The target, a DUF2750 domain-containing protein from Flavobacteriaceae (possibly a single domain of it): MKVFYTNYATDKGIDSENAIEIDTQSVVDIFLDLVDSEDSFLGLVDENNNVIQFSNEENQWLLDIPNPPNFKNMQAYLKDTECLNLIVEILNKNKIKTNMKLYEVNIMEETLSEVLERKG

The starting binder, a nanobody: QVQLQESGGGLVQAGGSLRLSCAASGNTSDLYLMGWYRQAPGKEREFVAAINRYGTTYYADSVKGRFTISRDNAKNTVYLQMNSLKPEDTAVYYCASFSEDYWGQGTQVTVSS

The two are predicted to dock like this:
Amino acid sequence: MKVFYTNYATDKGIDSENAIEIDTQSVVDIFLDLVDSEDSFLGLVDENNNVIQFSNEENQWLLDIPNPPNFKNMQAYLKDTECLNLIVEILNKNKIKTNMKLYEVNIMEETLSEVLERKG
Amino acid sequence: QVQLQESGGGLVQAGGSLRLSCAASGNTSDLYLMGWYRQAPGKEREFVAAINRYGTTYYADSVKGRFTISRDNAKNTVYLQMNSLKPEDTAVYYCASFSEDYWGQGTQVTVSS
Repeated sequence: MKVFYTNYATDKGIDSENAIEIDTQSVVDIFLDLVDSEDSFLGLVDENNNVIQFSNEENQWLLDIPNPPNFKNMQAYLKDTECLNLIVEILNKNKIKTNMKLYEVNIMEETLSEVLERKG
Repeated sequence: QVQLQESGGGLVQAGGSLRLSCAASGNTSDLYLMGWYRQAPGKEREFVAAINRYGTTYYADSVKGRFTISRDNAKNTVYLQMNSLKPEDTAVYYCASFSEDYWGQGTQVTVSS
């Protein structure tokens, strides 16, 4: 499974178009560096080009599973530890899958926070 | 507030290339999906391409393989590389922040035969 990321605190990263395979511990080390780096992100790409992305949004992480060319993404807000556990699980199983509750978001028209307010 | 400013439009011969830029300013930390609409005279605005915060790209079928959208988050700028241009690509191109409903004033692209 390939990884891409941007660490805005260090200006280091791997562009998504140049995603590379690295060992699980190296991915964990990258993620831990992103925890203190607001707006930074990490993504995983499987062999079928399915993507799962994690963005540091100040007090929480946005989990985002895009579905191009479809604009209906599956999203959730996560804590740091939930992101790390999911990343390790995905890498160990070599499969982008989770039992977490995800929400469908039309990214052309709305945000996850708006979806959650509507459902509340 | 967010302001979007397009640049890079112009006149080009068919088969040629142009690169559009869209610089975002203001409170840009919340922008997730950015990209481009276009509108030809007498036609409805149509989606061209989009890129999310992390680099996932989306393309209209009419431009797929010819146009490439990219993003420089450090500069809060989105680019549209347009190759193999056709007269049918002639339009005003608008940068947009889709879910937040911000868009620019547009830049003219004219492709001559």

The site combines target strand residues, including F41, Q53, S55 and D64, with loops carrying P66 to F71 and I107 to E110. The nanobody meets it with all three CDR loops and part of its framework. Numbering is sequential along each chain and follows no antibody scheme.

Every structure and binding effect here comes from computation, not experiment. Each mutant is built on and compared with the reference, the best design so far. All substitutions are in the binder.

## Positions 29 and 55

What do S29N in CDR1 and G55P in CDR2 do together? The old residues only graze target D39 and S16, respectively.

The pair is predicted to weaken binding. N29 gains contact with target Y8 and D39, but binder R53 loses its salt bridge to D39, and other CDR2 contacts shift. Proline may restrict a backbone that needs glycine's freedom, though neither substitution is tested alone.

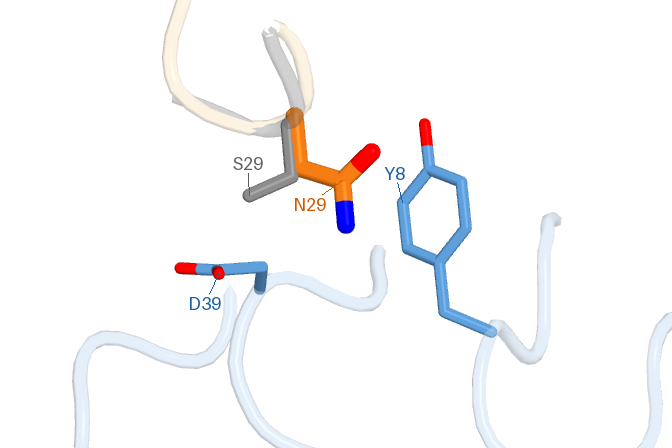
S29N near target Y8 and D39, with the old binder laid onto the new pose; in close-ups the old side chain is gray, the new one orange and the target blue. These views use one predicted model apiece and draw its polar contacts as dashes; a bond that most other predictions lack is treated as absent in the text.

## Positions 54 and 58

What follows from Y54N and Y58K in CDR2? Y54 lies against target F41, Q53, S55 and D64 and hydrogen-bonds to S55, while Y58 rests on target P68, P69, F71 and I107.

Predicted affinity is far lower, and the mutant has no reliable pose. Removing two broad aromatic surfaces at once probably costs too much packing.

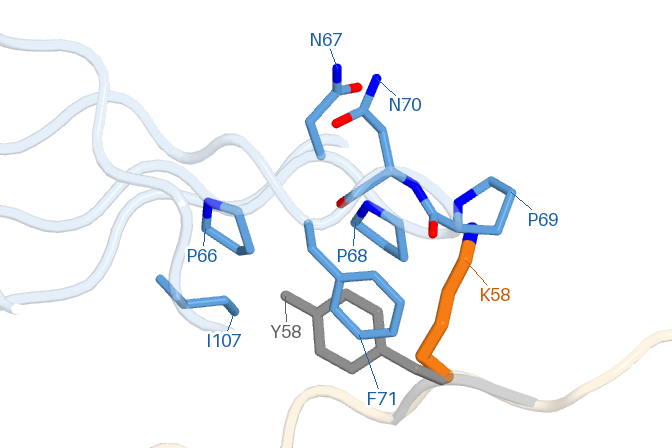
Y58K laid onto the earlier pose, beside target P66 to F71 and I107.

## Methionine at 32

How does Y32M in CDR1 fare? The tyrosine hydrogen-bonds to target D64 and N73 and presses against D64 and I107.

This mutant is expected to be a much weaker binder, and its placement is uncertain. Methionine is hydrophobic but offers neither a flat ring nor a hydroxyl, and either loss could matter.

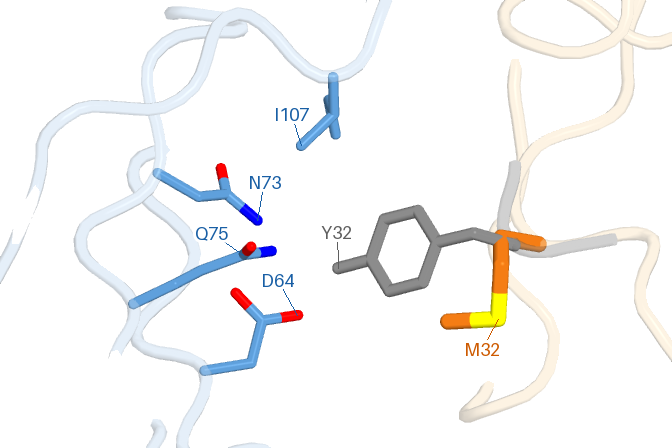
Y32M with target D64, N73, Q75 and I107.

## Positions 54 and 56

What happens with Y54F and T56S in CDR2? Besides its packing, Y54 hydrogen-bonds to target S55. T56 hydrogen-bonds to target Q53 and touches P66 and P68.

Predicted affinity is lower, with no dependable pose to inspect. The mutant lacks a hydroxyl at 54 and a methyl at 56, and their effects cannot be separated.

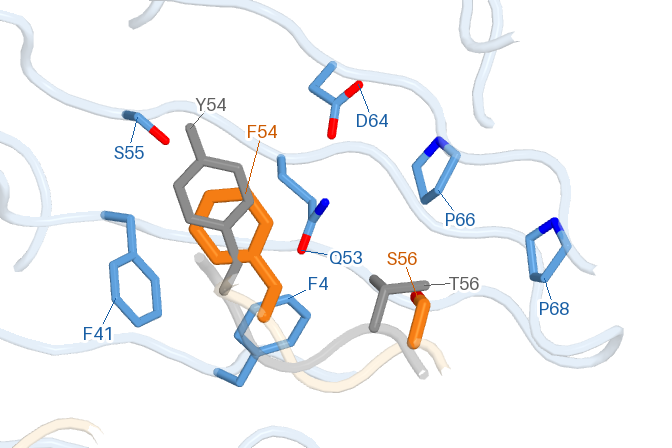
Y54F and T56S with target F41, Q53, S55, D64, P66 and P68.

## Proline at 52

What does N52P do in CDR2, where the asparagine only brushes target Q53 and D64?

It is predicted to weaken binding sharply, and the complex cannot be placed with confidence. Such light contacts hardly explain the loss. More likely, proline distorts the loop that presents binder Y54 and Y58.

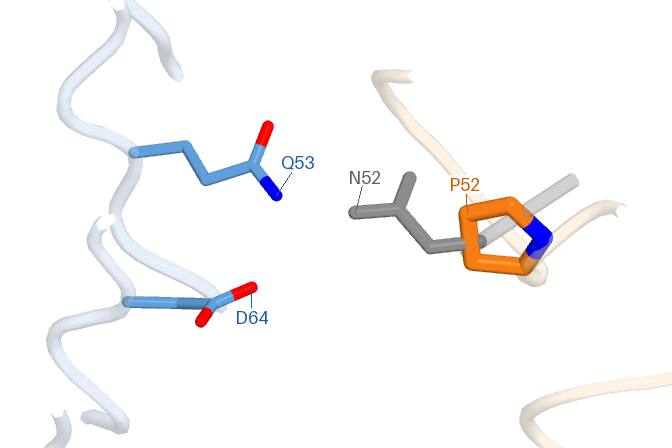
N52P with target Q53 and D64.

## Asparagine at 32

How does Y32N compare with a tyrosine that hydrogen-bonds to target D64 and N73 and contacts I107?

Predicted affinity is again much lower, and no trustworthy pose emerges. Asparagine can form hydrogen bonds, but it is probably too short and polar to fill the ring's place.

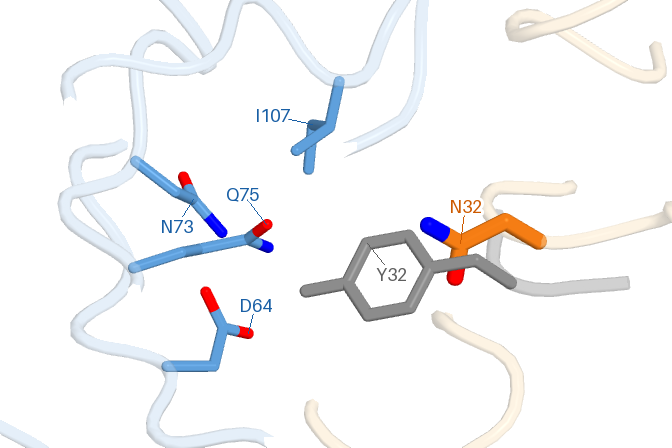
Y32N with target D64, N73, Q75 and I107.

## Positions 53 and 99

What comes of R53K in CDR2 with S99P in CDR3? R53 forms salt bridges with target D39 and E57, and S99 sits against target E109 and E110.

Together they are predicted to strengthen binding, and this mutant becomes the reference. K53 hydrogen-bonds to target S55 in place of the salt bridges, while P99 keeps the serine's contacts. Binder Y37 gains target M108, and Y58 loses I107. Proline may steady CDR3 in a useful shape, but either substitution could be responsible.

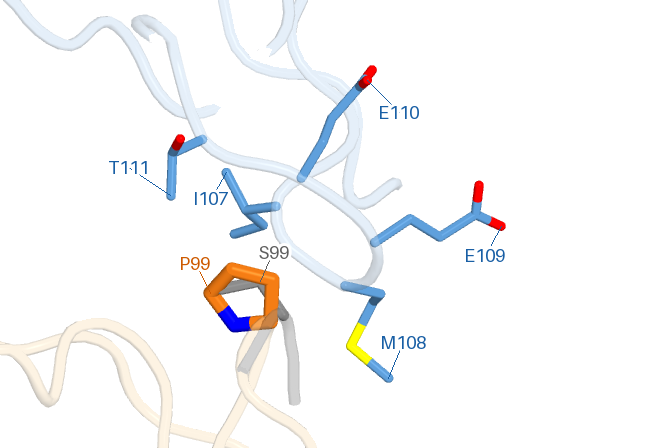
S99P beside target I107 to T111.

## Aspartate at 52

What is the effect of N52D, at a position now in faint contact with target Q53 alone?

The mutant is expected to be a stronger binder, so D52 is carried forward. It still just grazes Q53, and binder D30 now lies near the like-charged target D39. These contacts do not explain the gain. Aspartate, close to asparagine in shape, might support the CDR2 turn.

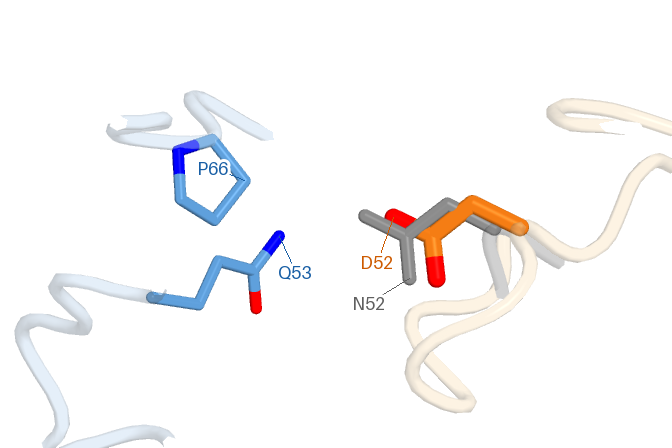
N52D with target Q53 and P66.

## Positions 53 and 54

How do K53V and Y54F fare together? K53 hydrogen-bonds to target S55. Y54 meets target F41, Q53 and S55 and shares a backbone hydrogen bond with S16.

Predicted affinity is lower. V53 makes only glancing contact with target F41. The new phenylalanine keeps the ring's packing and adds target F54 and D64, but the hydrogen bonds from both positions are gone. Their loss may outweigh the added contact, though Y54F again has a partner that could be responsible.

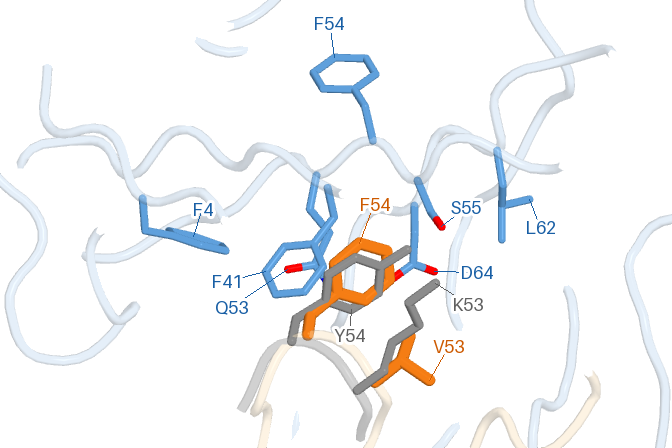
Y54F and K53V with target F41, Q53, F54, S55 and D64.

## Lysine at 57

What does T57K change in CDR2, where the threonine scarcely reaches target P68?

Predicted affinity is about the same, and the reference stays. K57 forms a salt bridge with target E17. At the edge of the site, such a pair may do little more than replace interactions with water.

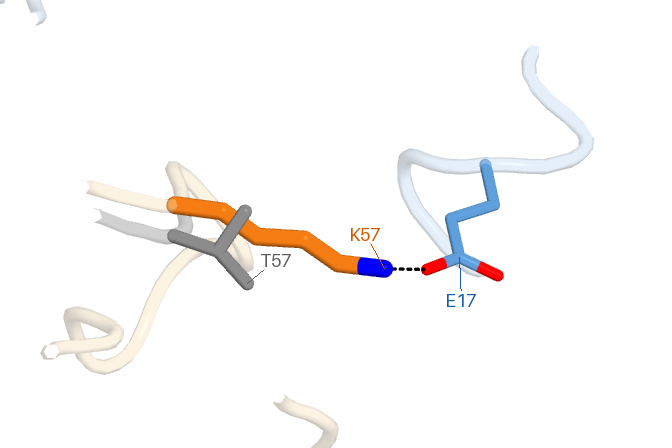
T57K with target E17.

## Aspartate at 54

What happens when Y54D replaces the ring that lies against target F41, Q53 and S55?

The substitution is predicted to weaken binding greatly, leaving the pose unresolved. Aspartate removes the aromatic surface and would put a negative charge near target D64, both plausible costs.

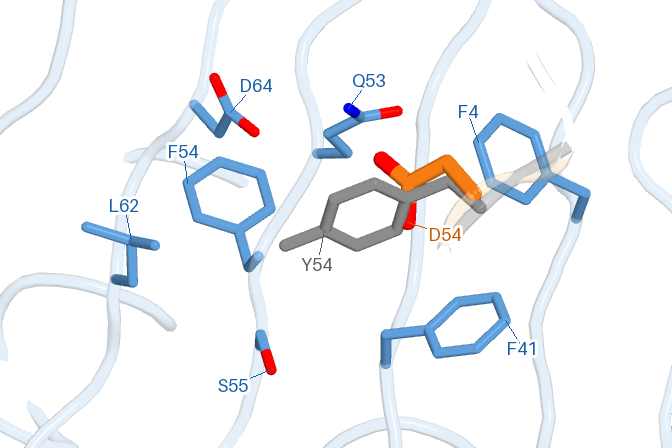
Y54D laid onto the earlier pose, with target F41, Q53, S55 and D64.

## Aspartate at 58

And what of Y58D, where the tyrosine covers target P68, P69, N70 and F71?

A far weaker binder is expected, with no convincing pose. Prolines and phenylalanine make good partners for an aromatic ring, and a small charged side chain probably cannot cover them.

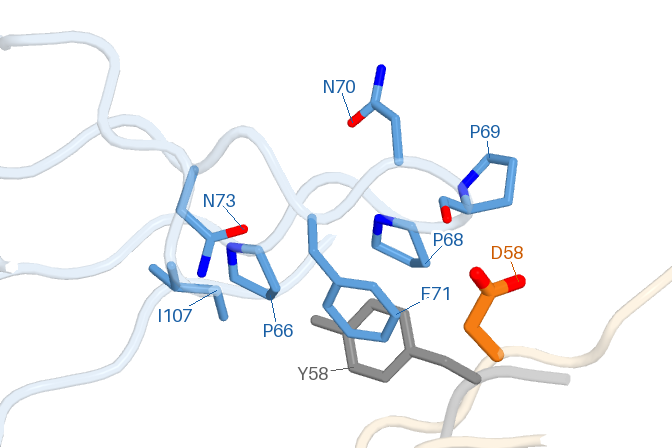
Y58D with target P66, P68 to F71 and I107.

## Phenylalanine at 32

What does Y32F do, given that the tyrosine hydrogen-bonds to target D64 and N73 and leans on I107?

Predicted affinity is higher, and this mutant is the new reference. F32 keeps the I107 contact without either hydrogen bond. Binder Y54 gains target D64, while Y58 loses N70. Read alongside Y32M and Y32N, this suggests that the ring is what matters. The hydroxyl's bonds may not repay the cost of taking it out of water.

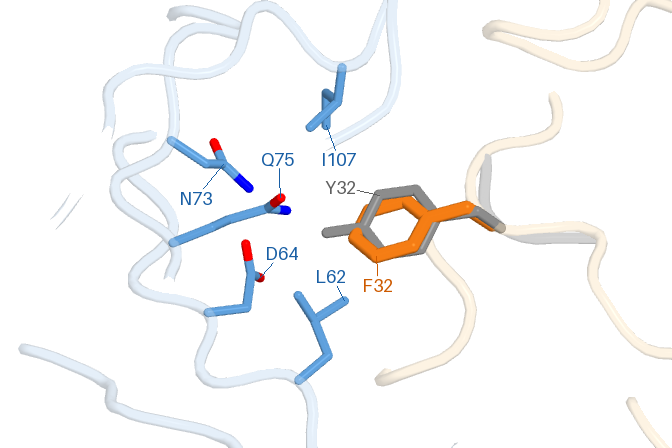
Y32F with target L62, D64, N73, Q75 and I107.

## Asparagine at 54

How does Y54N behave on its own? The tyrosine now contacts target F41, Q53, S55 and D64, with a backbone hydrogen bond to S16.

It is predicted to weaken binding severely. N54 still touches F41 and Q53 and hydrogen-bonds to S55, while binder K53 loses its bond to S55. Binder D52, G55 and T56 all gain hydrogen bonds to the target. These apparently cannot make up for the missing ring.

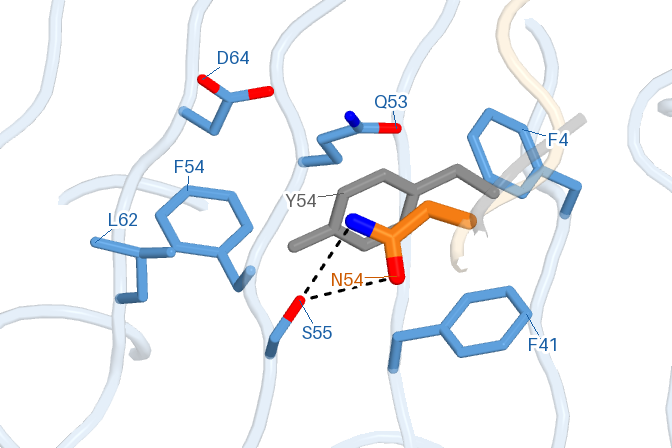
Y54N with target F41, Q53, S55 and D64.

## Positions 58 and 99

What results from Y58V with P99N? Y58 rests on target P68, P69 and F71, and P99 on target E109 and E110.

Predicted affinity is much lower, and the pose is too uncertain to read. Valine is probably too small to span the patch, consistent with the other losses of Y58, but removing the proline may contribute too.

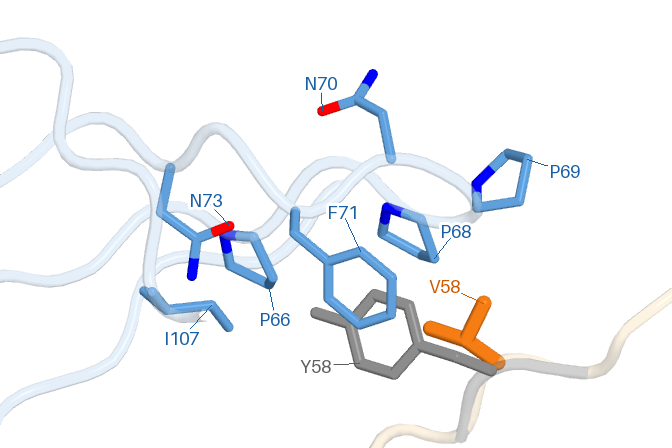
Y58V laid onto the earlier pose, with target P68, P69, F71 and I107.

## Serine at 30

What does D30S do in CDR1, where the aspartate sits near the like-charged target D39?

It leaves predicted affinity essentially unchanged and is not carried forward. S30 makes no lasting target contact. Any repulsion was probably mild, perhaps screened by water.

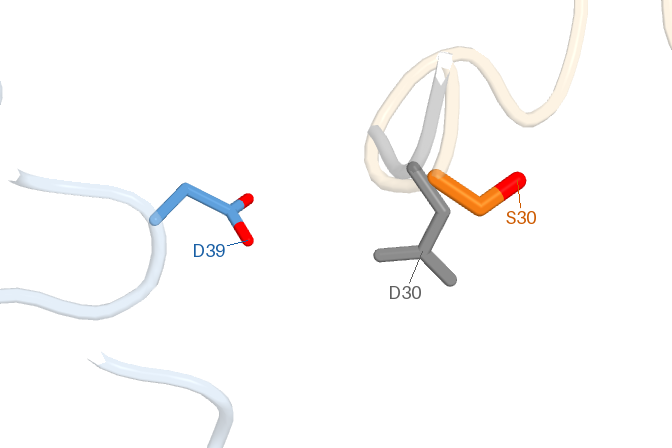
D30S with target D39.

## Valine at 98

How does F98V in CDR3 fare, where the phenylalanine lies against target M108?

The mutant is expected to be a weaker binder. V98 still touches M108, but its smaller side chain likely covers less of the methionine.

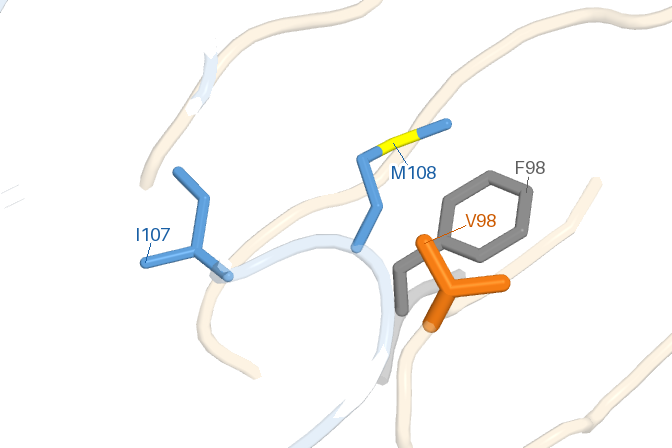
F98V with target I107 and M108.

## The resulting design

The best design overall carries Y32F, N52D, R53K and S99P: QVQLQESGGGLVQAGGSLRLSCAASGNTSDLFLMGWYRQAPGKEREFVAAIDKYGTTYYADSVKGRFTISRDNAKNTVYLQMNSLKPEDTAVYYCASFPEDYWGQGTQVTVSS

Its predicted affinity is far higher than that of the starting nanobody, and its interface is modelled with confidence.

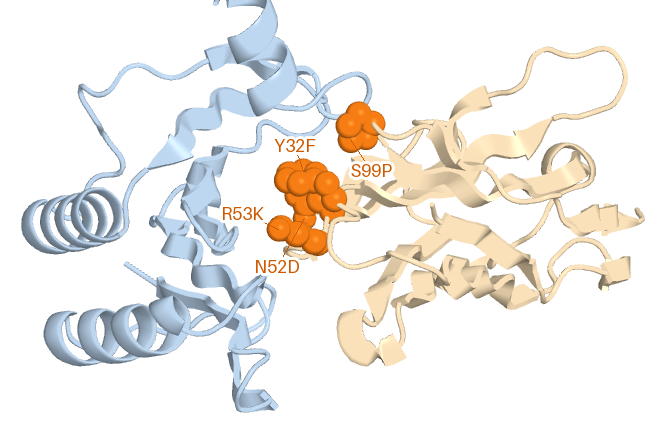
The whole final complex, with the target pale blue, the binder pale orange and side chains that differ from the start as orange spheres.

## What this target wants

The predictions favor aromatic rings at four binder positions: F32 against target I107, Y54 against F41, Q53, S55 and D64, Y58 over P68, P69 and F71, and F98 on M108. At 32, phenylalanine is preferred to tyrosine. At 54, tyrosine is the safer choice, although phenylalanine is only tried alongside other substitutions. Binder L33, Y37 and F47 add packing around target F71, I107 and M108, and binder N73 hydrogen-bonds to target Y8, but none of these is varied.

Around this core, the predictions favor aspartate at 52, despite nearby target D64, and the pairing of K53 with P99. They disfavor proline at 52 and swapping the rings for smaller or non-aromatic side chains, even where new hydrogen bonds appear. Adding a salt bridge at 57 or removing a like charge at 30 brings no clear predicted gain.